# Substitutions in a minibinder against molybdenum cofactor biosynthesis protein B

A histidine stood out at the modelled binding site on molybdenum cofactor biosynthesis protein B from Coprothermobacter, where it met the first two helices of a 92-residue minibinder. All structures and binding outcomes described here were computational estimates, and none was measured.

Target sequence: MSKLTPVITCSILICSDRCFRGEREDKTGPVLKETLERLGYHVHDVKVVPDELDVIVDQLKEWVRLGMDLIITSGGTGVGPRDVTPEATIKVIEREIPGMSFAALMLSLQKTPHAVLSRAKAGVAGTTLIINLPGSTKGAQEIIEYLDPALKHAVPIIHGEVIE

Starting binder sequence: HLSLEQEAALDYAALLKGLLWGDDDPSDATLEASVALADAMDAAGGRRNYSPEERERRRAVREEVDERFRELRDRGEATEEGVDRLMEEYAQ

This is the structural model for those sequences.
Amino acid sequence: MSKLTPVITCSILICSDRCFRGEREDKTGPVLKETLERLGYHVHDVKVVPDELDVIVDQLKEWVRLGMDLIITSGGTGVGPRDVTPEATIKVIEREIPGMSFAALMLSLQKTPHAVLSRAKAGVAGTTLIINLPGSTKGAQEIIEYLDPALKHAVPIIHGEVIE
Amino acid sequence: HLSLEQEAALDYAALLKGLLWGDDDPSDATLEASVALADAMDAAGGRRNYSPEERERRRAVREEVDERFRELRDRGEATEEGVDRLMEEYAQ
Repeated sequence: MSKLTPVITCSILICSDRCFRGEREDKTGPVLKETLERLGYHVHDVKVVPDELDVIVDQLKEWVRLGMDLIITSGGTGVGPRDVTPEATIKVIEREIPGMSFAALMLSLQKTPHAVLSRAKAGVAGTTLIINLPGSTKGAQEIIEYLDPALKHAVPIIHGEVIE
Repeated sequence: HLSLEQEAALDYAALLKGLLWGDDDPSDATLEASVALADAMDAAGGRRNYSPEERERRRAVREEVDERFRELRDRGEATEEGVDRLMEEYAQ
């Protein structure tokens, strides 16, 4: 019996003005990296960027060009004037996957009524899956752990593989 | 049993802990939205239908707790434990 279980290669983008400027330590990037590695992903890169549309778009496009299977973003999905990660994501993806965002929102609403203000997106650019997560370490970690089986199912399908 | 003020403080503390689950470095704009959300929940009949006077008393307590929370955040102590320590003052 032959099994093909390719390792999912992913990168993590932390969208935070304060972390970028060194005014706050990024604890979310390291925790997400450790969590994804424990779940069997290969983490290619972790970067911190400011909450700026063109900077986020350029980084997402670079990782899509490099062939990442998965890009995880954290931060910038609220209703504040500097929250632009969903808009950056929409500029990069070709097809939206609203069901993945809705699943994350359903979990988040069980934790906090503030989740009604989330504008998080998920979608596909080429063969890369991009998912927006909350800026908090706990929220981002819990959502990724919840979505893990769905991510592992979706990536082969996005590559055009037949899943039994 | 809880006074109106203790009830308001604990209700807002619970809302803040929920906020921290999704946003552990909340901006001033986020906290303004949190206070407005709490005000809206009271107007919609929160724990019970509060009178206009009761809502105003509860609002005053929320603003006090929010101000104290902003001080915690500015010191890097915006955590569930920090909120719990803050609430010790309302346990009387």

The starting binder surrounded this residue, target His114, with Leu15, Leu19, Ser34 and Leu37. Each trial was made on the running best, initially this design.

## Trial 1: L15F and G22S

In binder helix 1, Leu15 rested against target Pro113 and His114, while the Gly22 backbone hydrogen-bonded to target Ser136. Predicted affinity rose sharply, and both substitutions were carried forward.

Phe15 kept the same partners, Ser22 made a backbone hydrogen bond with target Gly135 instead, and binder Ser34 stopped packing against His114. An aromatic ring may cover the proline and histidine better than leucine, although the two contributions were not separated.

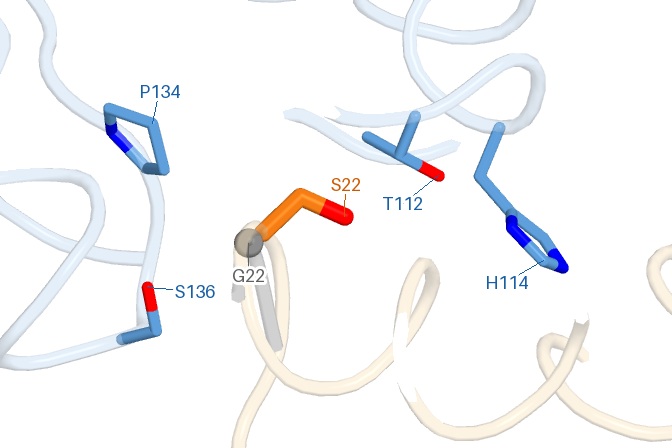
G22S is shown with target Thr112, His114, Pro134 and Ser136, with the old residue gray, the new one orange and the target blue. The close-ups each come from a single predicted structure, whose polar contacts are dashed; some don't hold up in repeat predictions, and the text doesn't count them.

## Trial 2: L19F and D24Q

Binder Leu19, in helix 1, held target His114 through packing and a backbone hydrogen bond. Asp24, in the following loop, formed a salt bridge with target Arg24 and contacted Ser136 and the Thr137 backbone. The predicted effect was strongly negative, and the pair was dropped.

The variant could not be placed reliably on the target. Lost charge pairing or crowding near His114 could have been responsible.

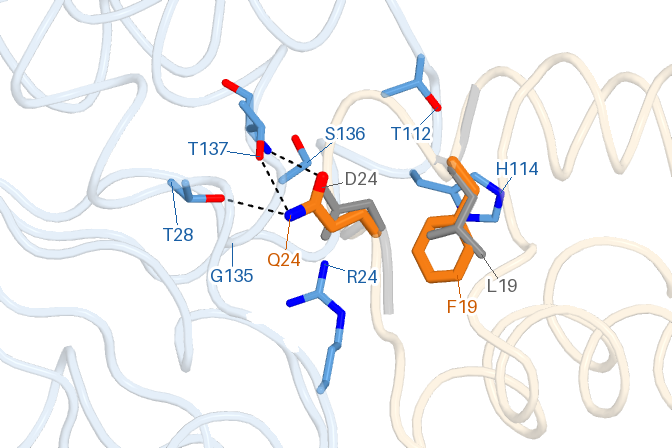
D24Q and L19F are shown near target Arg24, His114, Ser136 and Thr137.

## Trial 3: L20Y and E80W

Leu20 in binder helix 1 only grazed target Ser136, whereas Glu80 in helix 4 formed a salt bridge with target Lys138. Predicted affinity fell steeply, leaving the running best unchanged.

Tyr20 remained peripheral, and Trp80 lay against Lys138 without balancing its charge. Binder Ser22 also lost its bond to target Gly135, and binder Asp25 its salt bridge to target Arg24. The added bulk apparently did not compensate for these polar interactions.

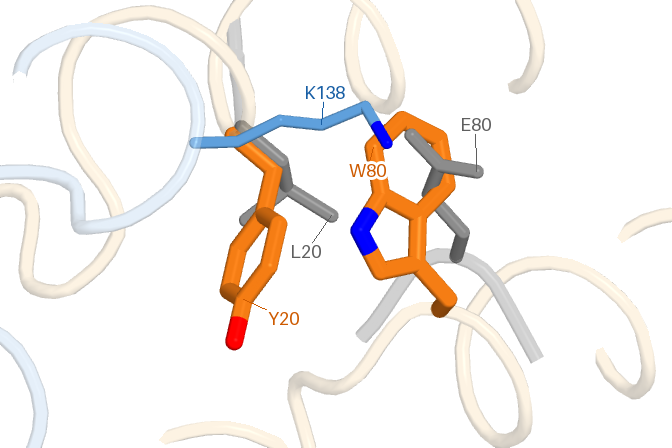
E80W and L20Y appear with target Lys138.

## Trial 4: F15Y and W21Y

Binder Phe15 covered target Pro113 and His114. Further along helix 1, Trp21 nestled among target Ser108, Lys111, Lys138, Gly139, Glu142 and Ile143, and hydrogen-bonded to Glu142. These substitutions were expected to hurt greatly and were not kept.

No dependable binding geometry emerged. Tyrosine may fill the tryptophan's pocket incompletely, though the extra hydroxyl at position 15 could also have interfered.

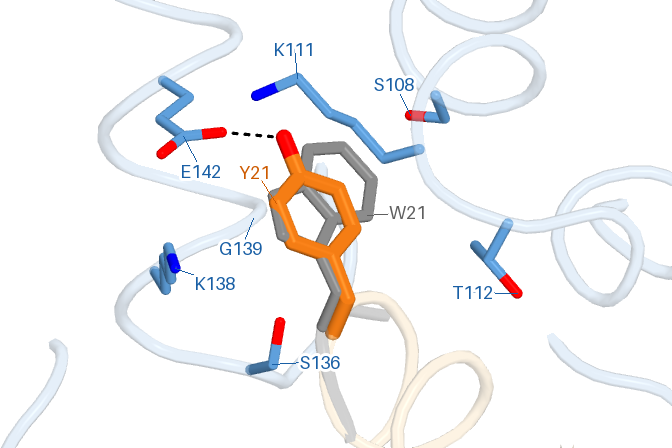
W21Y is shown among target Ser108, Lys111, Lys138, Gly139 and Glu142.

## Trial 5: L19T and D24H

This trial replaced binder Leu19, beside target His114, and binder Asp24, the charged partner of target Arg24. Predicted affinity decreased markedly, so the running best stood.

The modelled placement was uncertain. Threonine offers less nonpolar surface than leucine, and histidine lacks aspartate's negative charge, so either might have weakened the interface.

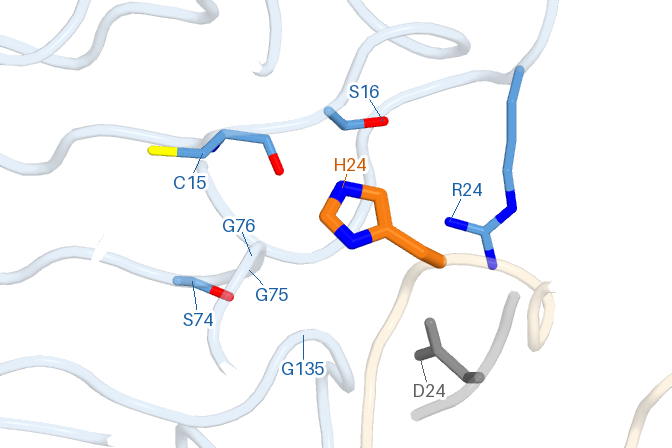
D24H is overlaid on the earlier design's pose, near target Ser16, Arg24, Gly75 and Gly135.

## Trial 6: F15W and D24Y

Larger aromatics replaced binder Phe15, which contacted target Pro113 and His114, and binder Asp24, which engaged target Arg24, Ser136 and Thr137. A large fall in predicted affinity followed, and neither was retained.

The complex was too uncertain for contacts to be assigned. Tyrosine could not preserve the salt bridge, and tryptophan may have been too bulky at position 15.

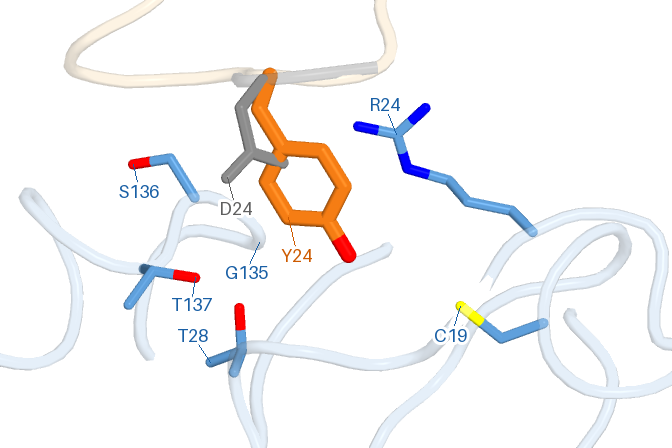
D24Y appears with target Arg24, Thr28, Gly135, Ser136 and Thr137.

## Trial 7: D25L and L37Q

Asp25 in the binder loop formed salt bridges with target Arg18 and Arg24, and Leu37 in binder helix 2 leaned on target His114 and Val116. The pair was expected to hurt substantially and was discarded.

No reliable arrangement was found. A plausible cause was mismatched chemistry, with a hydrocarbon facing arginines and a polar amide replacing nonpolar packing.

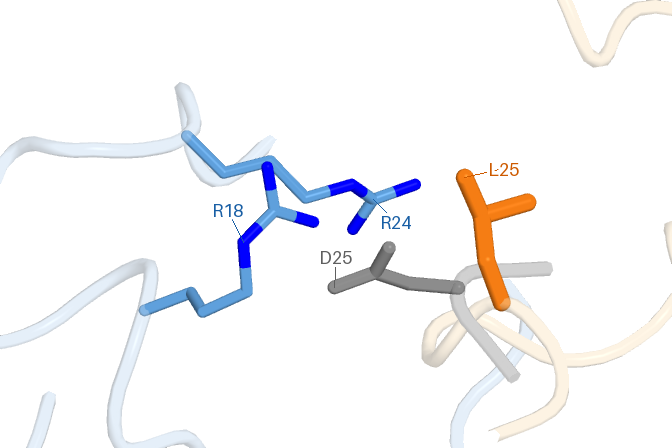
D25L is superimposed on the earlier design's pose beside target Arg18 and Arg24.

## Trial 8: G18Y and D23T

Gly18 in binder helix 1 made a backbone hydrogen bond to target Thr112, while binder loop residue Asp23 brushed target Gly135 and Ser136. Predicted affinity fell far below that of the running best, which was retained.

Tyr18 kept the bond and added packing against target Thr112 and Pro113, and Thr23 stayed marginal. Binder Phe15, Trp21 and Asp24 also gained interactions, so the contacts did not explain the result.

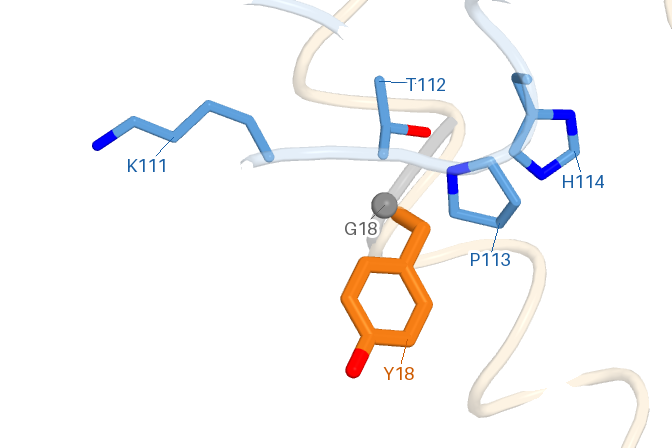
G18Y is shown with target Lys111, Thr112, Pro113 and His114.

## Trial 9: L19M and S34P

Both original binder residues touched target His114: Leu19 through packing and its backbone, and Ser34, in helix 2, through a hydrogen bond. The predicted effect was negative and large, and the variant was set aside.

Met19 still lay against His114 but lacked the backbone bond, Pro34 scarcely reached it, and binder Ser22 lost its bond to target Gly135. These missing hydrogen bonds probably mattered, and proline may also have strained helix 2.

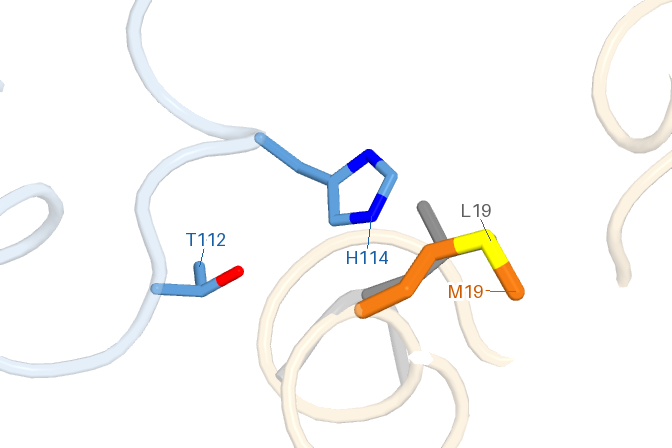
L19M appears beside target Thr112 and His114.

## Trial 10: L19K and D23N

Binder Leu19 sat against target His114, while binder Asp23 had only glancing contact with target Gly135 and Ser136. Predicted affinity decreased greatly, and both original residues stayed.

The variant had no well-defined position on the target. A charged lysine may suit the histidine's surroundings poorly, although Asp23 could also have helped to shape the binder loop.

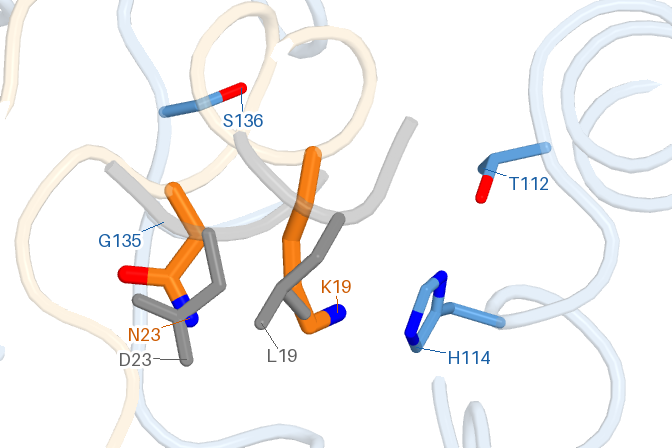
L19K and D23N are laid onto the earlier design's pose with target Thr112, His114, Gly135 and Ser136.

## Trial 11: L4F and S22I

Leu4, early in binder helix 1, had no persistent target contact, and binder Ser22 engaged only target Gly135, backbone to backbone. Predicted affinity increased, making this variant the running best.

Phe4 likewise found no steady partner. Ile22 preserved the backbone bond and added packing against target Thr112, Ala115 and Pro134. Filling this largely nonpolar patch was the likelier explanation, but neither substitution was tested alone.

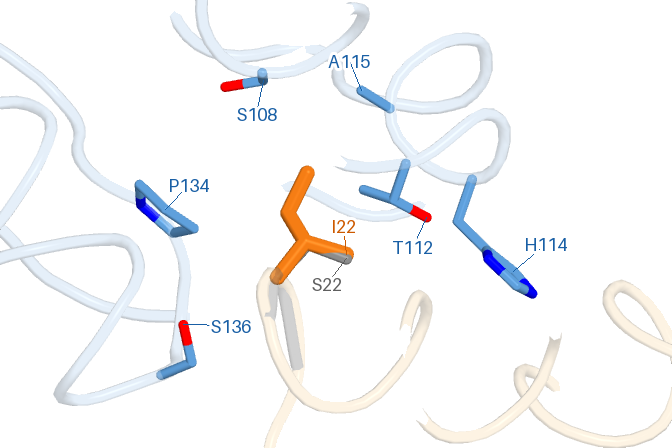
S22I is shown among target Ser108, Thr112, Ala115 and Pro134.

## Trial 12: F15S and A38L

Binder Phe15 lay across target Pro113 and His114, whereas Ala38 in binder helix 2 made no consistent contact. The substitutions were expected to hurt and were not carried forward.

Ser15 hydrogen-bonded to His114 but gave up the ring's packing, and binder Leu19 lost its backbone bond to that histidine. Leu38 gained no lasting contact. The new hydrogen bonds seemed an inadequate replacement for nonpolar coverage.

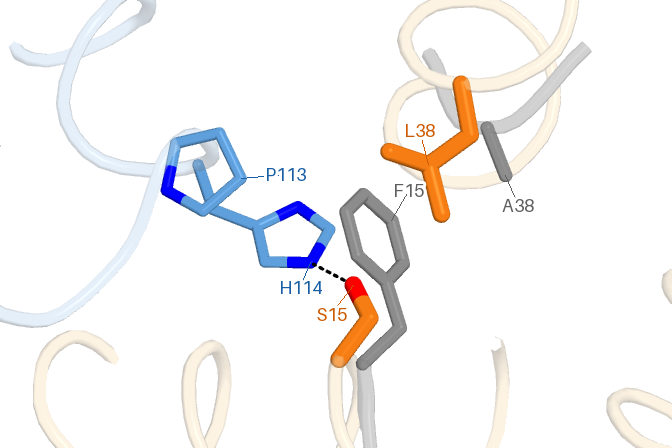
F15S and A38L appear with target Pro113 and His114.

## Trial 13: F15A and E63L

Binder Phe15, the partner of target Pro113 and His114, was changed together with Glu63, a helix 3 residue without stable target contact. Predicted affinity fell, and the running best was unchanged.

Ala15 hardly reached His114, Leu63 stayed out of the interface, and the backbone bond from binder Leu19 was again lost. Together with trial 12, this suggested that a sizeable side chain at position 15 both supplied packing and helped to seat Leu19.

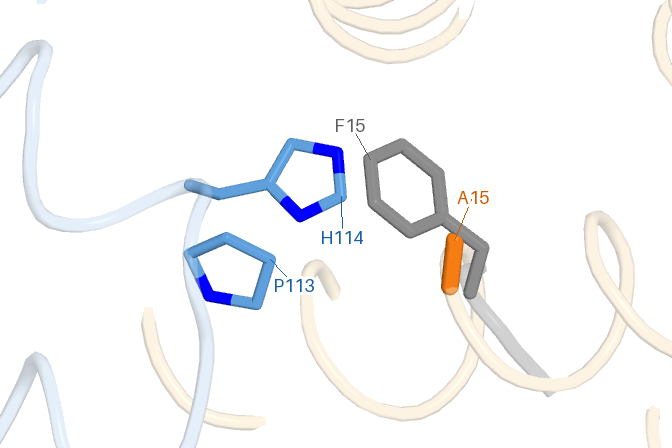
F15A is shown beside target Pro113 and His114.

## Trial 14: D24Q and A29W

Binder Asp24 paired with target Arg24 and contacted Gly135, Ser136 and Thr137. Ala29 in binder helix 2 lightly touched target Gly80 and Pro81. Predicted affinity decreased sharply, and the pair was rejected.

Gln24 hydrogen-bonded to target Thr28 and Thr137 but lost Arg24 and Gly135, while Trp29 spread over target Val79, Gly80 and Pro81. Loss of the salt bridge would fit every replacement of Asp24, though each came with a second substitution.

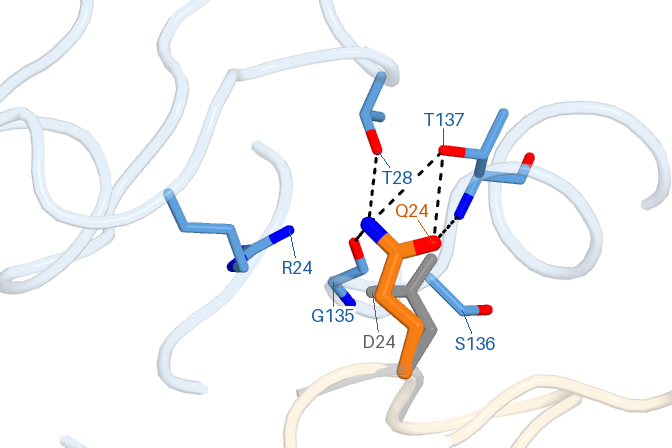
D24Q appears with target Arg24, Thr28, Gly135, Ser136 and Thr137.

## Trial 15: W21T and I22Q

Binder Trp21 occupied the pocket that included target Lys111, Glu142 and Ile143, and binder Ile22 covered target Thr112, Ala115 and Pro134. The predicted effect was strongly negative, so neither substitution was adopted.

Thr21 retained only a backbone bond to target Ser136. Gln22 gained a hydrogen bond to target Ser108 but lost Pro134, and binder Gly18 no longer bonded to Thr112. Emptying the tryptophan pocket was a probable cause, although its effect was not isolated.

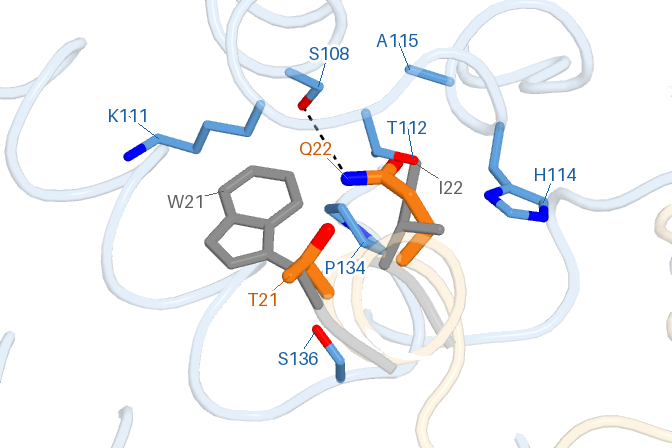
I22Q and W21T are shown among target Ser108, Lys111, Thr112, Ala115, Pro134 and Ser136.

## The resulting design

The best design overall came from trial 11 and carried L4F, L15F and G22I, the last by way of serine. Its predicted affinity was far above that of the start, and its interface was modelled with confidence.

Final binder sequence: HLSFEQEAALDYAAFLKGLLWIDDDPSDATLEASVALADAMDAAGGRRNYSPEERERRRAVREEVDERFRELRDRGEATEEGVDRLMEEYAQ

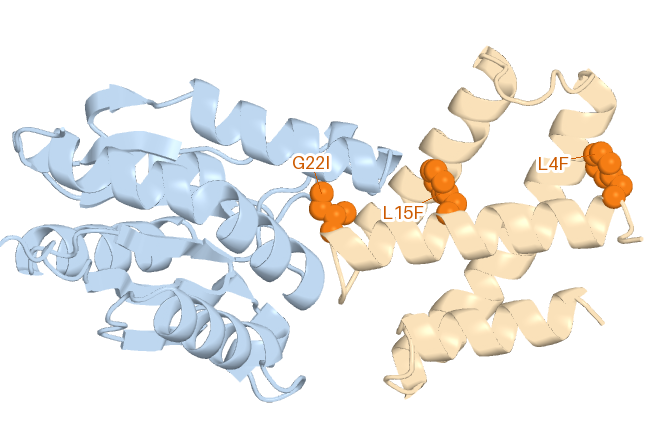
The whole final complex is shown with the target pale blue, the binder pale orange and the side chains that differ from the start as orange spheres.

## What the predictions favored

Because substitutions came in pairs, the preferences at single positions remained inferences. The predictions favored a hydrophobic face on binder helix 1: phenylalanine at 15 over target Pro113 and His114, leucine at 19 against His114, tryptophan at 21 in the pocket by Glu142, and isoleucine at 22 against Thr112, Ala115 and Pro134. Binder Gly18 bonded to target Thr112, while binder Ser34, Leu37 and Met41 completed the contacts around target Pro113 and His114.

Around this core, the predictions favored acidic side chains, with binder Asp24 and Asp25 facing target Arg24, Asp25 also reaching target Arg18, and binder Glu80 pairing with target Lys138. They disfavored variants that removed these charges, made core residues smaller or more polar, or put proline in helix 2. Extra bulk at binder positions 18, 19, 20 or 29, or tryptophan at 15, also accompanied lower predicted affinity, even where new contacts formed.